# Nanobody replacements against a Streptomyces anti-sigma factor antagonist

The nanobody covered a largely helical surface of a Streptomyces anti-sigma factor antagonist. Leucines and valines lay there among polar side chains, and the adjoining loops supplied a phenylalanine and two aspartates. All structures and binding effects described here came from computation rather than measurement.

Target sequence: MTEETSWLGGTAPDWPGGRAQNCVRVSECAEPGAWVVKVEGALDMDSMDPFAQALMAAAHRMPRVVVDASGVIFADSMFLNLLLRVRPETHVVVAAPRPNLRRLLELTGVDRVLDVCETVSDALS

Starting nanobody: EVQLAESGGGLVEPGGSLRLSCAASGRISSILAMGWGRQAPGKQRELVATILLLDITLYVDSVKGRFTISRDNAKNTVYLQMNSLKPEDTAVYYCNAISVSREDGPQESWGQGTQVTVSS

Computed backbone of the complex, before any changes:
């Protein structure tokens, strides 16, 4: 990542976290007026694509998309950028973030522009 | 392990402009967001602006339309352009960086701060 966007232009030669992509699972469930996208695993540039495709498709179709984040064990800026990109198209709610993801949302200020709920049930009400 | 160095503060009249700079060094590869907070005397520090990857920017409402955050990737530097300054903008402005790793989770780094004073 980083280095590159090069965000500020730096890179490291090592990529120690690149092995997690095979552990990402995405599942979806229809609810009245909403679509729930559950994602599990470590989300980074190498593993993001299945979640990104599901989220973008749901955002085009539904007035509310709930991201069930209860299984997200790691996320980087690509996850946050994706959520922000779909925000104009649908009401995005992040549900049940684990402590590290919750802290990331708080530190970056993303929780001021996206709804974050403790549970999927709260996000659907 | 991330070091941040701010510059560009000063004294300015209401309606004036300043540009703050923040250069990052150290473990910059782990940075996922940079931004600016400010703290006036007797008040809590508040986030002012954040820039993420893909140039996505966030601002607090009180500065929208007046402040612009930007970055220069070649210099590992973010900028805060502050226009139409008001006495209420008087504060110490701090650069921050948010980094993340699988081992330590989210981490927050702050610079030493630069004073901005808007005299009425």
């Amino acid at each position: 990542m980083t280095e590159e966007t090069s965000w500020l232009g730096g890179t490291a030669p090592d990529w120690p976290g690149g092995r997690a992509q095979n552990c990402v699972r995405v599942s979806e469930c229809a609810e009245p007026g909403a679509w729930v996208v559950k994602v599990e695993g470590a989300l980074d540039m190498d593993s993001m694509d299945p979640f990104a495709q599901a989220l973008m498709a749901a955002a085009h179709r539904m007035p509310r998309v709930v991201v069930d984040a209860s299984g997200v064990i790691f996320a980087d800026s690509m996850f946050l950028n994706l959520l922000l990109r779909v925000r104009p198209e649908t009401h995005v709610v992040v549900a049940a973030p684990r402590p590290n993801l919750r802290r990331l949302l708080e530190l970056t200020g993303v929780d001021r522009v996206l709804d974050v709920c403790e549970t999927v049930s709260d996000a659907l009400s | 392990e991330v070091q941040l160095a701010e510059s560009g503060g000063g004294l300015v009249e209401p309606g004036g402009s300043l540009r703050l700079s923040c250069a990052a060094s150290g473990r910059i590869s782990s940075i996922l967001a940079m931004g600016w907070g400010r703290q006036a005397p007797g008040k809590q520090r508040e986030l002012v602006a954040t820039i993420l990857l893909l140039d996505i920017t966030l601002y607090v409402d009180s500065v929208k339309g007046r402040f612009t955050i930007s970055r220069d990737n070649a210099k590992n530097t973010v900028y805060l352009q502050m226009n139409s300054l008001k006495p209420e903008d008087t504060a110490v402005y701090y650069c921050n960086a948010i980094s993340v790793s699988r081992e330590d989770g989210p981490q927050e780094s702050w610079g030493q701060g630069t004073q901005v004073t808007v005299s009425s």

Numbering runs sequentially along each chain, without an antibody scheme. Every replacement was in the binder, and each variant was built on and compared with the working design, the best one up to that point.

## Ser29Asn and Ala33Tyr

Carrying Ser29Asn and Ala33Tyr, the binder was predicted to bind worse than the starting design. Position 29 in CDR1 made no lasting contact in either form. Ala33 had only grazed target Thr108, whereas tyrosine packed against target Ser77, Leu80 and Thr108. The binder shifted and its Leu32 lost target Ser77 and Leu104, suggesting that the ring displaced a neighbour. Neither replacement was kept.

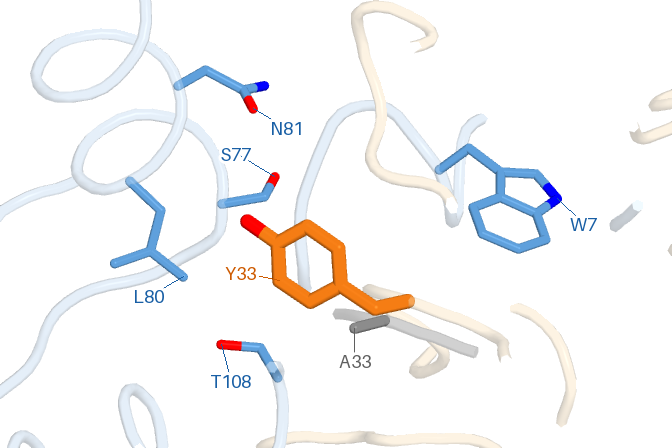
Ala33Tyr near target Ser77, Leu80 and Thr108, with the old side chain gray, the new one orange and target residues blue. Dashes in these pictures mark polar contacts in a single prediction; the description keeps to bonds found in a majority of the models.

## Val100Ser and Pro106Ala

With Val100Ser and Pro106Ala introduced in CDR3, the modelled interaction stayed about the same. Serine exchanged valine's packing on target Phe74 and Asp76 for contact with Leu104 and a hydrogen bond to the Ala75 backbone. Alanine still rested on target Arg103 and Leu104, and its backbone bonded to Asn100 and Arg103. These bonds may have offset the loss of binder Arg102's salt bridge to target Asp44 as the pose moved. The pair was set aside.

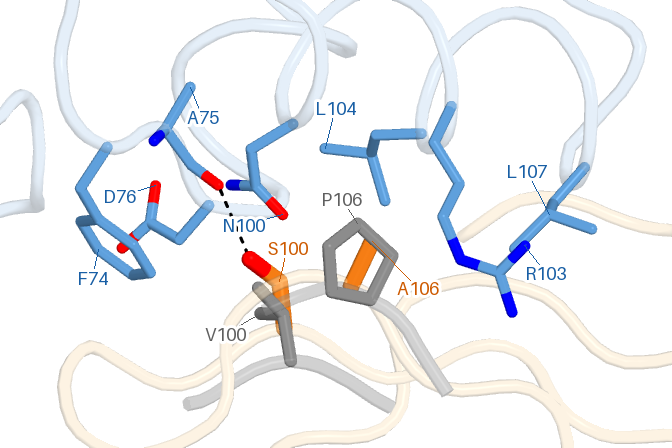
Val100Ser and Pro106Ala with target Phe74, Ala75, Asp76, Asn100, Arg103 and Leu104.

## Leu54Gly and Glu108Gln

Leu54Gly and Glu108Gln pushed predicted binding upward. Glycine gave up most of leucine's contact with target Asn81, while glutamine lay against target Leu107 as glutamate had. In the adjusted pose, binder Leu52 gained target Leu80, and binder Leu32 moved from target Ser77 to Asp76. Glycine may have let CDR2 settle, or a neutral amide may have suited the leucine surface better than a charge. Both entered the working design.

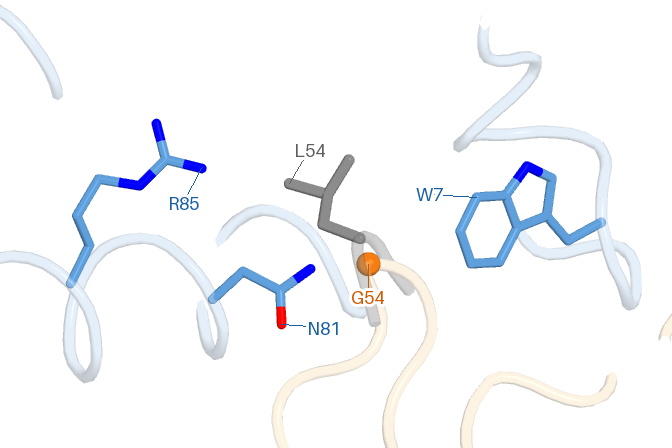
Leu54Gly with target Trp7, Asn81 and Arg85.

## Leu58Tyr and Arg102Lys

For Leu58Tyr with Arg102Lys, binding was expected to decrease relative to the working design. In CDR2, Leu58 had packed on target Leu84 and Val110. Tyrosine left Leu84, lay along Thr108, Gly109 and Val110, and hydrogen-bonded to the target backbone. Lysine retained target Phe74 but lost arginine's contact with Trp15 and salt bridge to Asp44. The pose changed, and binder Val100 also lost target Phe74. The new bonds apparently did not cover these losses, and the variant was dropped.

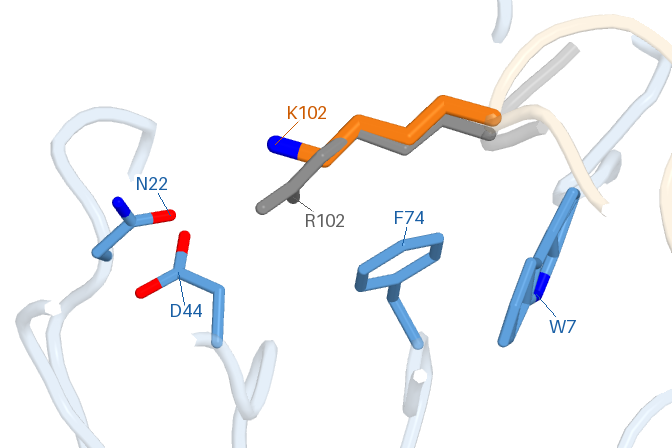
Arg102Lys with target Asn22, Asp44 and Phe74, the old binder laid onto the new pose.

## Leu58Phe and Gln108Glu

The computed verdict on Leu58Phe and Gln108Glu was reduced binding. Phenylalanine kept target Leu84 and Val110 and added Thr108, Gly109 and Val113, while the restored glutamate still touched target Leu107. Broader contact was therefore no guarantee of improvement. The ring may have shifted the binder unfavorably, or the returning charge may have been costly. Leu58 and Gln108 stayed.

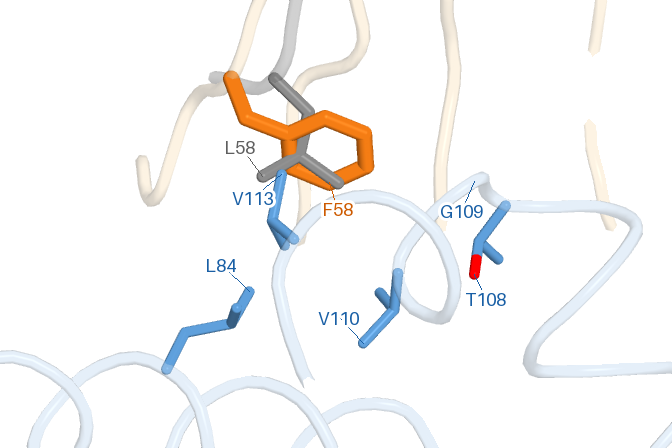
Leu58Phe with target Leu84, Thr108, Gly109, Val110 and Val113.

## Leu53His and Ile98Val

Predicted affinity went up with Leu53His and Ile98Val. Histidine in CDR2 preserved the backbone hydrogen bond to target Asn81 but shed leucine's packing on target Leu8 and Ser77. Valine in CDR3, one carbon smaller than isoleucine, still met target Leu107 and Thr108. The pose shifted, but the contacts offered no clear reason for the gain. Both replacements were carried forward.

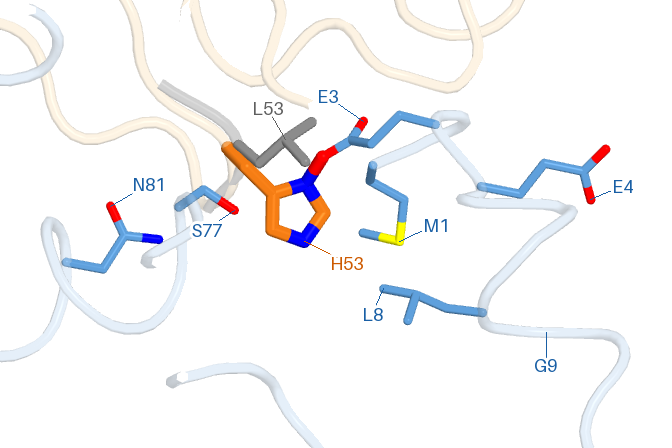
Leu53His with target Leu8, Ser77 and Asn81.

## Ile31Val and Gln108Lys

With Ile31Val and Gln108Lys, the binder was predicted to bind less well than the working design. Position 31 had no stable target contact before or after. Lysine kept the packing on target Leu107 and added a hydrogen bond to its backbone. In the shifted pose, binder His53 reached target Ser77 and the binder Pro106 backbone bonded to target Arg103. These gains left the decline unexplained, and neither replacement was retained.

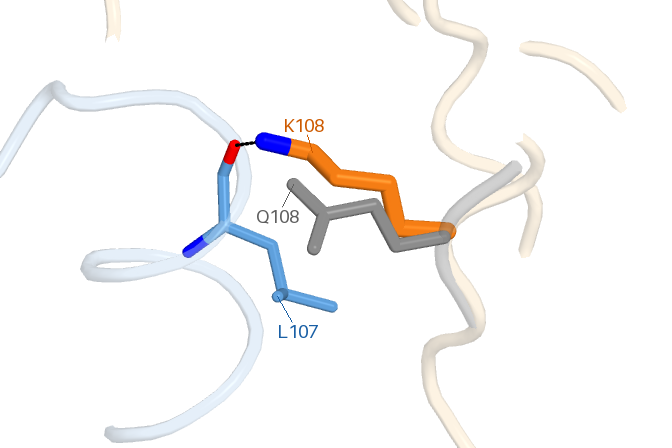
Gln108Lys beside target Leu107.

## Leu58Asn and Arg102Phe

Once Leu58Asn and Arg102Phe were introduced, the modelled interaction weakened sharply. Leucine had covered target Leu84, Val110 and Val113, but the shorter, polar asparagine only brushed that region. Phenylalanine packed on target Pro13, Trp15 and Phe74 and could not reproduce arginine's salt bridge to Asp44. The binder moved, and losing hydrophobic cover and a charge pair together plausibly explained the large drop. The variant was discarded.

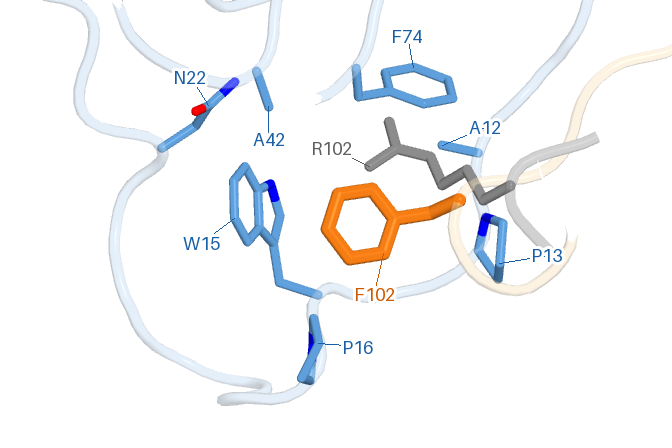
Arg102Phe with target Pro13, Trp15 and Phe74.

## Ser101Glu

Ser101Glu left predicted binding essentially where it was. Both serine and glutamate made only glancing contact with target Phe74, although binder Pro106 gained a backbone hydrogen bond to target Arg103. This CDR3 position seemed too peripheral for the added charge to matter, and serine was retained.

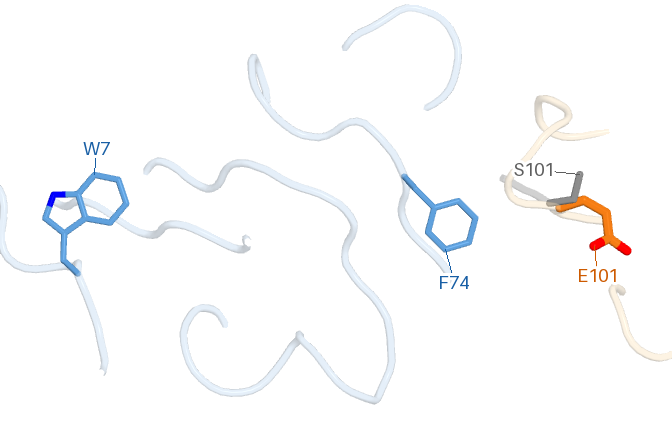
Ser101Glu near target Trp7 and Phe74.

## Leu32Asn

For Leu32Asn, binding was expected to increase relative to the working design. Leucine in CDR1 had rested on target Asp76 and Leu104. Asparagine instead packed on target Ser77 and hydrogen-bonded to both its side chain and its backbone, while binder Pro106 gained a backbone bond to target Arg103. An amide can both donate and accept hydrogen bonds, which probably suited this polar spot. The gain belonged to this one replacement, which joined the working design.

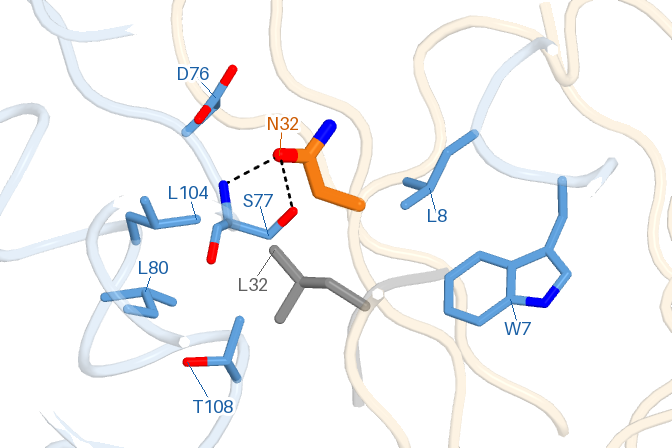
Leu32Asn with target Asp76, Ser77 and Leu104.

## Ala33Met and Gly105Asn

The computed verdict on Ala33Met and Gly105Asn was greatly reduced binding. Methionine pressed against target Thr108 and asparagine against target Asn100, where the small original residues had scarcely reached. Despite some new packing elsewhere, CDR3 suffered: binder Val98 lost target Thr108, Val100 lost target Asp76, and Pro106 lost its bond to target Arg103. Added bulk at either position may have unseated the loop. Both replacements were rejected.

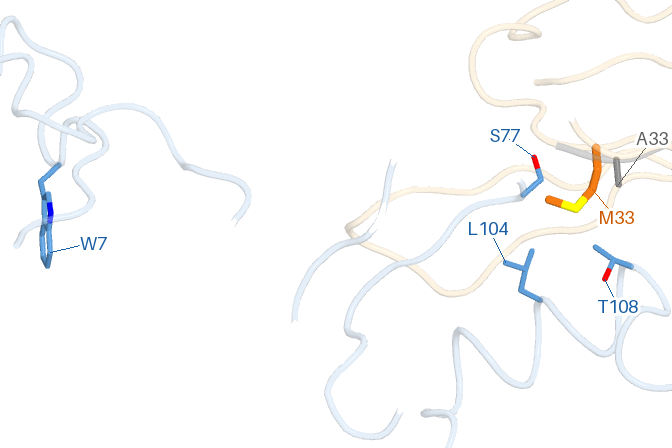
Ala33Met with target Ser77, Leu104 and Thr108.

## Ile51Trp and Leu58Gln

Predicted affinity fell steeply with Ile51Trp and Leu58Gln. Glutamine gave up leucine's packing on target Val110 and Val113, only skimming Leu84 and Val113, and binder Val100 lost target Asp76. As with asparagine, an amide seemed a poor match for this hydrophobic patch. Position 51 made no sustained target contact in either form, but tryptophan could have disturbed the nanobody's own packing. The working design was unchanged.

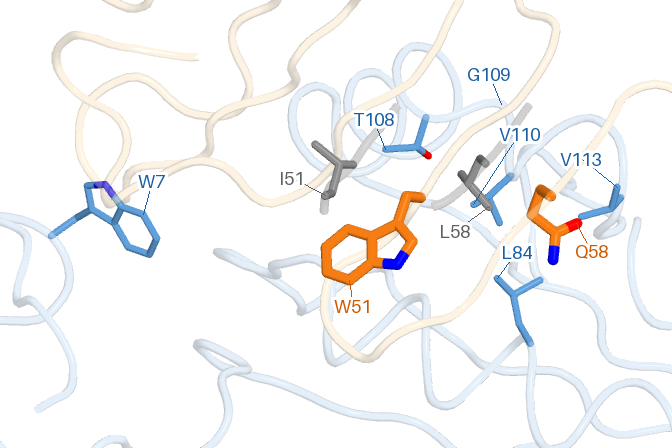
Leu58Gln and Ile51Trp with target Leu84, Val110 and Val113.

## Ile56Tyr

Carrying Ile56Tyr, the binder was predicted to bind much like the working design. Tyrosine in CDR2 lay against the same target residues as isoleucine, Asn81, Leu84 and Arg85, although binder His53 lost its backbone bond to target Asn81. The site appeared to have room for a ring without rewarding it, so isoleucine stayed.

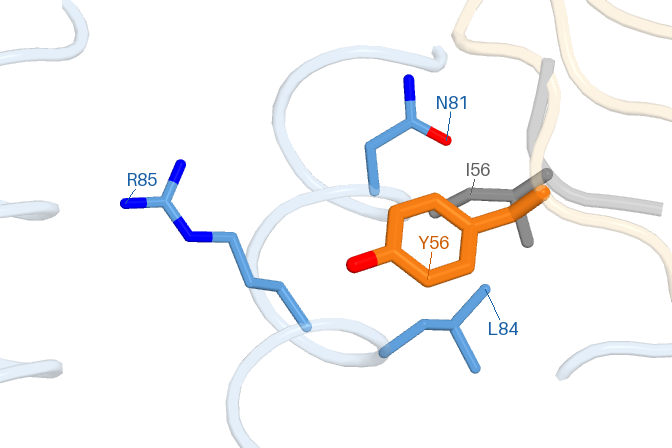
Ile56Tyr with target Asn81, Leu84 and Arg85.

## His53Val and Ile56Glu

With His53Val and Ile56Glu in place, the modelled interaction was little altered. Position 53 lost its backbone hydrogen bond to target Asn81, and valine only grazed that residue and Ser77. Glutamate kept isoleucine's packing partners and formed its own backbone bond to target Asn81, perhaps compensating. Small gains at binder Asn32, Leu52 and Leu58 brought no net benefit, and the pair was not adopted.

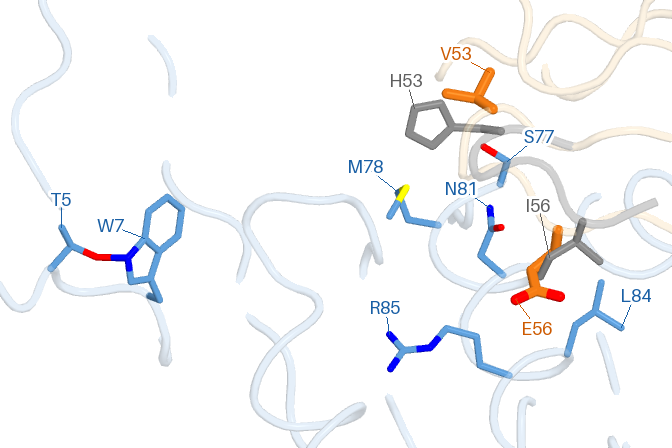
His53Val and Ile56Glu with target Ser77, Asn81, Leu84 and Arg85.

## Ile28Phe and Ala33Trp

Ile28Phe and Ala33Trp drove predicted binding far downward. Position 28 formed no persistent target contact either way. Tryptophan, in place of the barely engaged alanine, packed on target Ser77, Leu80 and Thr108. Binder Asn32 lost its hydrogen bonds to target Ser77, and binder Thr50 lost its packing on target Thr108. Like tyrosine earlier, the large ring seemed to gain contact at its neighbours' expense. The variant was dropped.

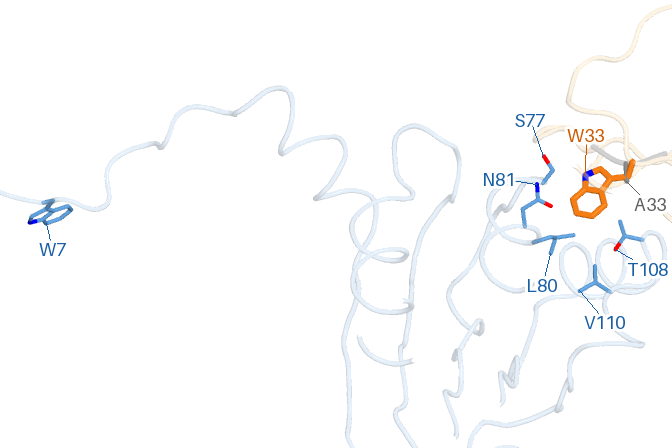
Ala33Trp with target Ser77, Leu80 and Thr108.

## His53Lys and Pro106Trp

For His53Lys with Pro106Trp, binding was expected to fall below that of the working design. The backbone bond from position 53 to target Asn81 disappeared, leaving lysine in slight contact. Tryptophan packed on target Arg103 and Leu107 but lost proline's contacts with Asn100 and Leu104 and its backbone bond to Arg103. Binder Val98 also lost target Thr108. Since alanine had been tolerated at position 106, bulk was a plausible cause, though lysine could have contributed. Neither was kept.

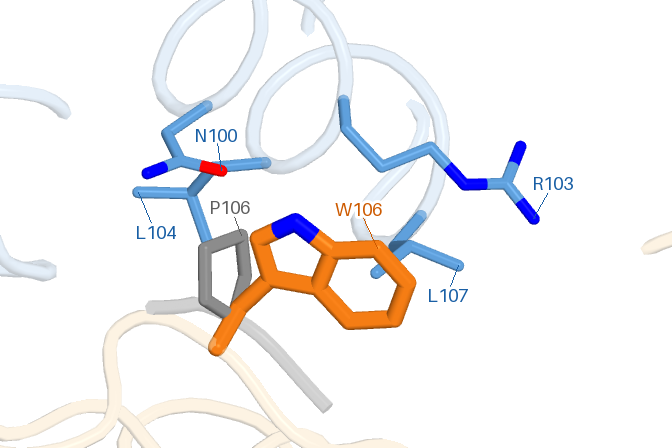
Pro106Trp with target Asn100, Arg103, Leu104 and Leu107.

## The resulting design

The best design combined Leu32Asn, Leu53His, Leu54Gly, Ile98Val and Glu108Gln. It was predicted to bind far better than the starting nanobody, and its interface was modelled with confidence.

Final nanobody: EVQLAESGGGLVEPGGSLRLSCAASGRISSINAMGWGRQAPGKQRELVATILHGDITLYVDSVKGRFTISRDNAKNTVYLQMNSLKPEDTAVYYCNAVSVSREDGPQQSWGQGTQVTVSS

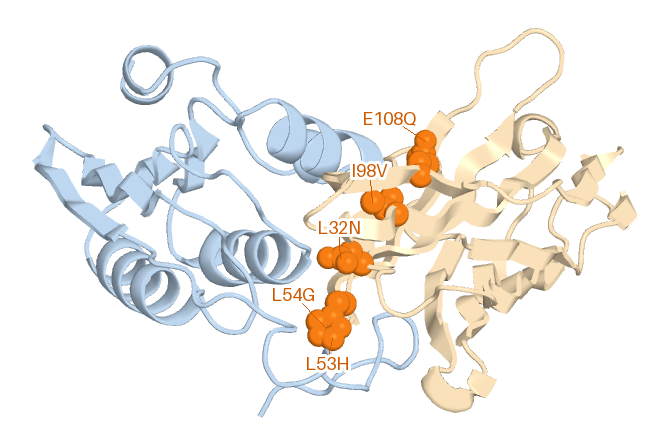
The final complex, with the target pale blue, the binder pale orange and the side chains that differ from the start as orange spheres.

## What the predictions favored

The predictions favored compact hydrophobic side chains over the target's nonpolar patches: binder Leu58 on target Val110 and Val113, and binder Val98 on target Leu107 and Thr108. Binder Thr50 and Leu52 also met target Thr108, the threonine bonding to its backbone. Every variant with a ring or an amide at position 58 fared worse, although each carried a second replacement.

At the polar sites, the clearest preference was for binder Asn32 hydrogen-bonding to target Ser77. Binder Arg102 paired with target Asp44, bonded to Asn22 and shared Phe74 with binder Val100. Both variants that replaced this arginine declined, though another lost the salt bridge without net cost. Binder Gly54 and Gln108 were favored as a pair, as were His53, whose backbone bonded to target Asn81, and Val98. Binder positions 56 and 101 tolerated different chemistry without gain.

The main thing to avoid was crowding. The predictions favored alanine at binder position 33 and a small residue at 106 against target Arg103 and Leu104, again judging from paired replacements. Larger side chains there found new contacts, but established ones nearby were lost.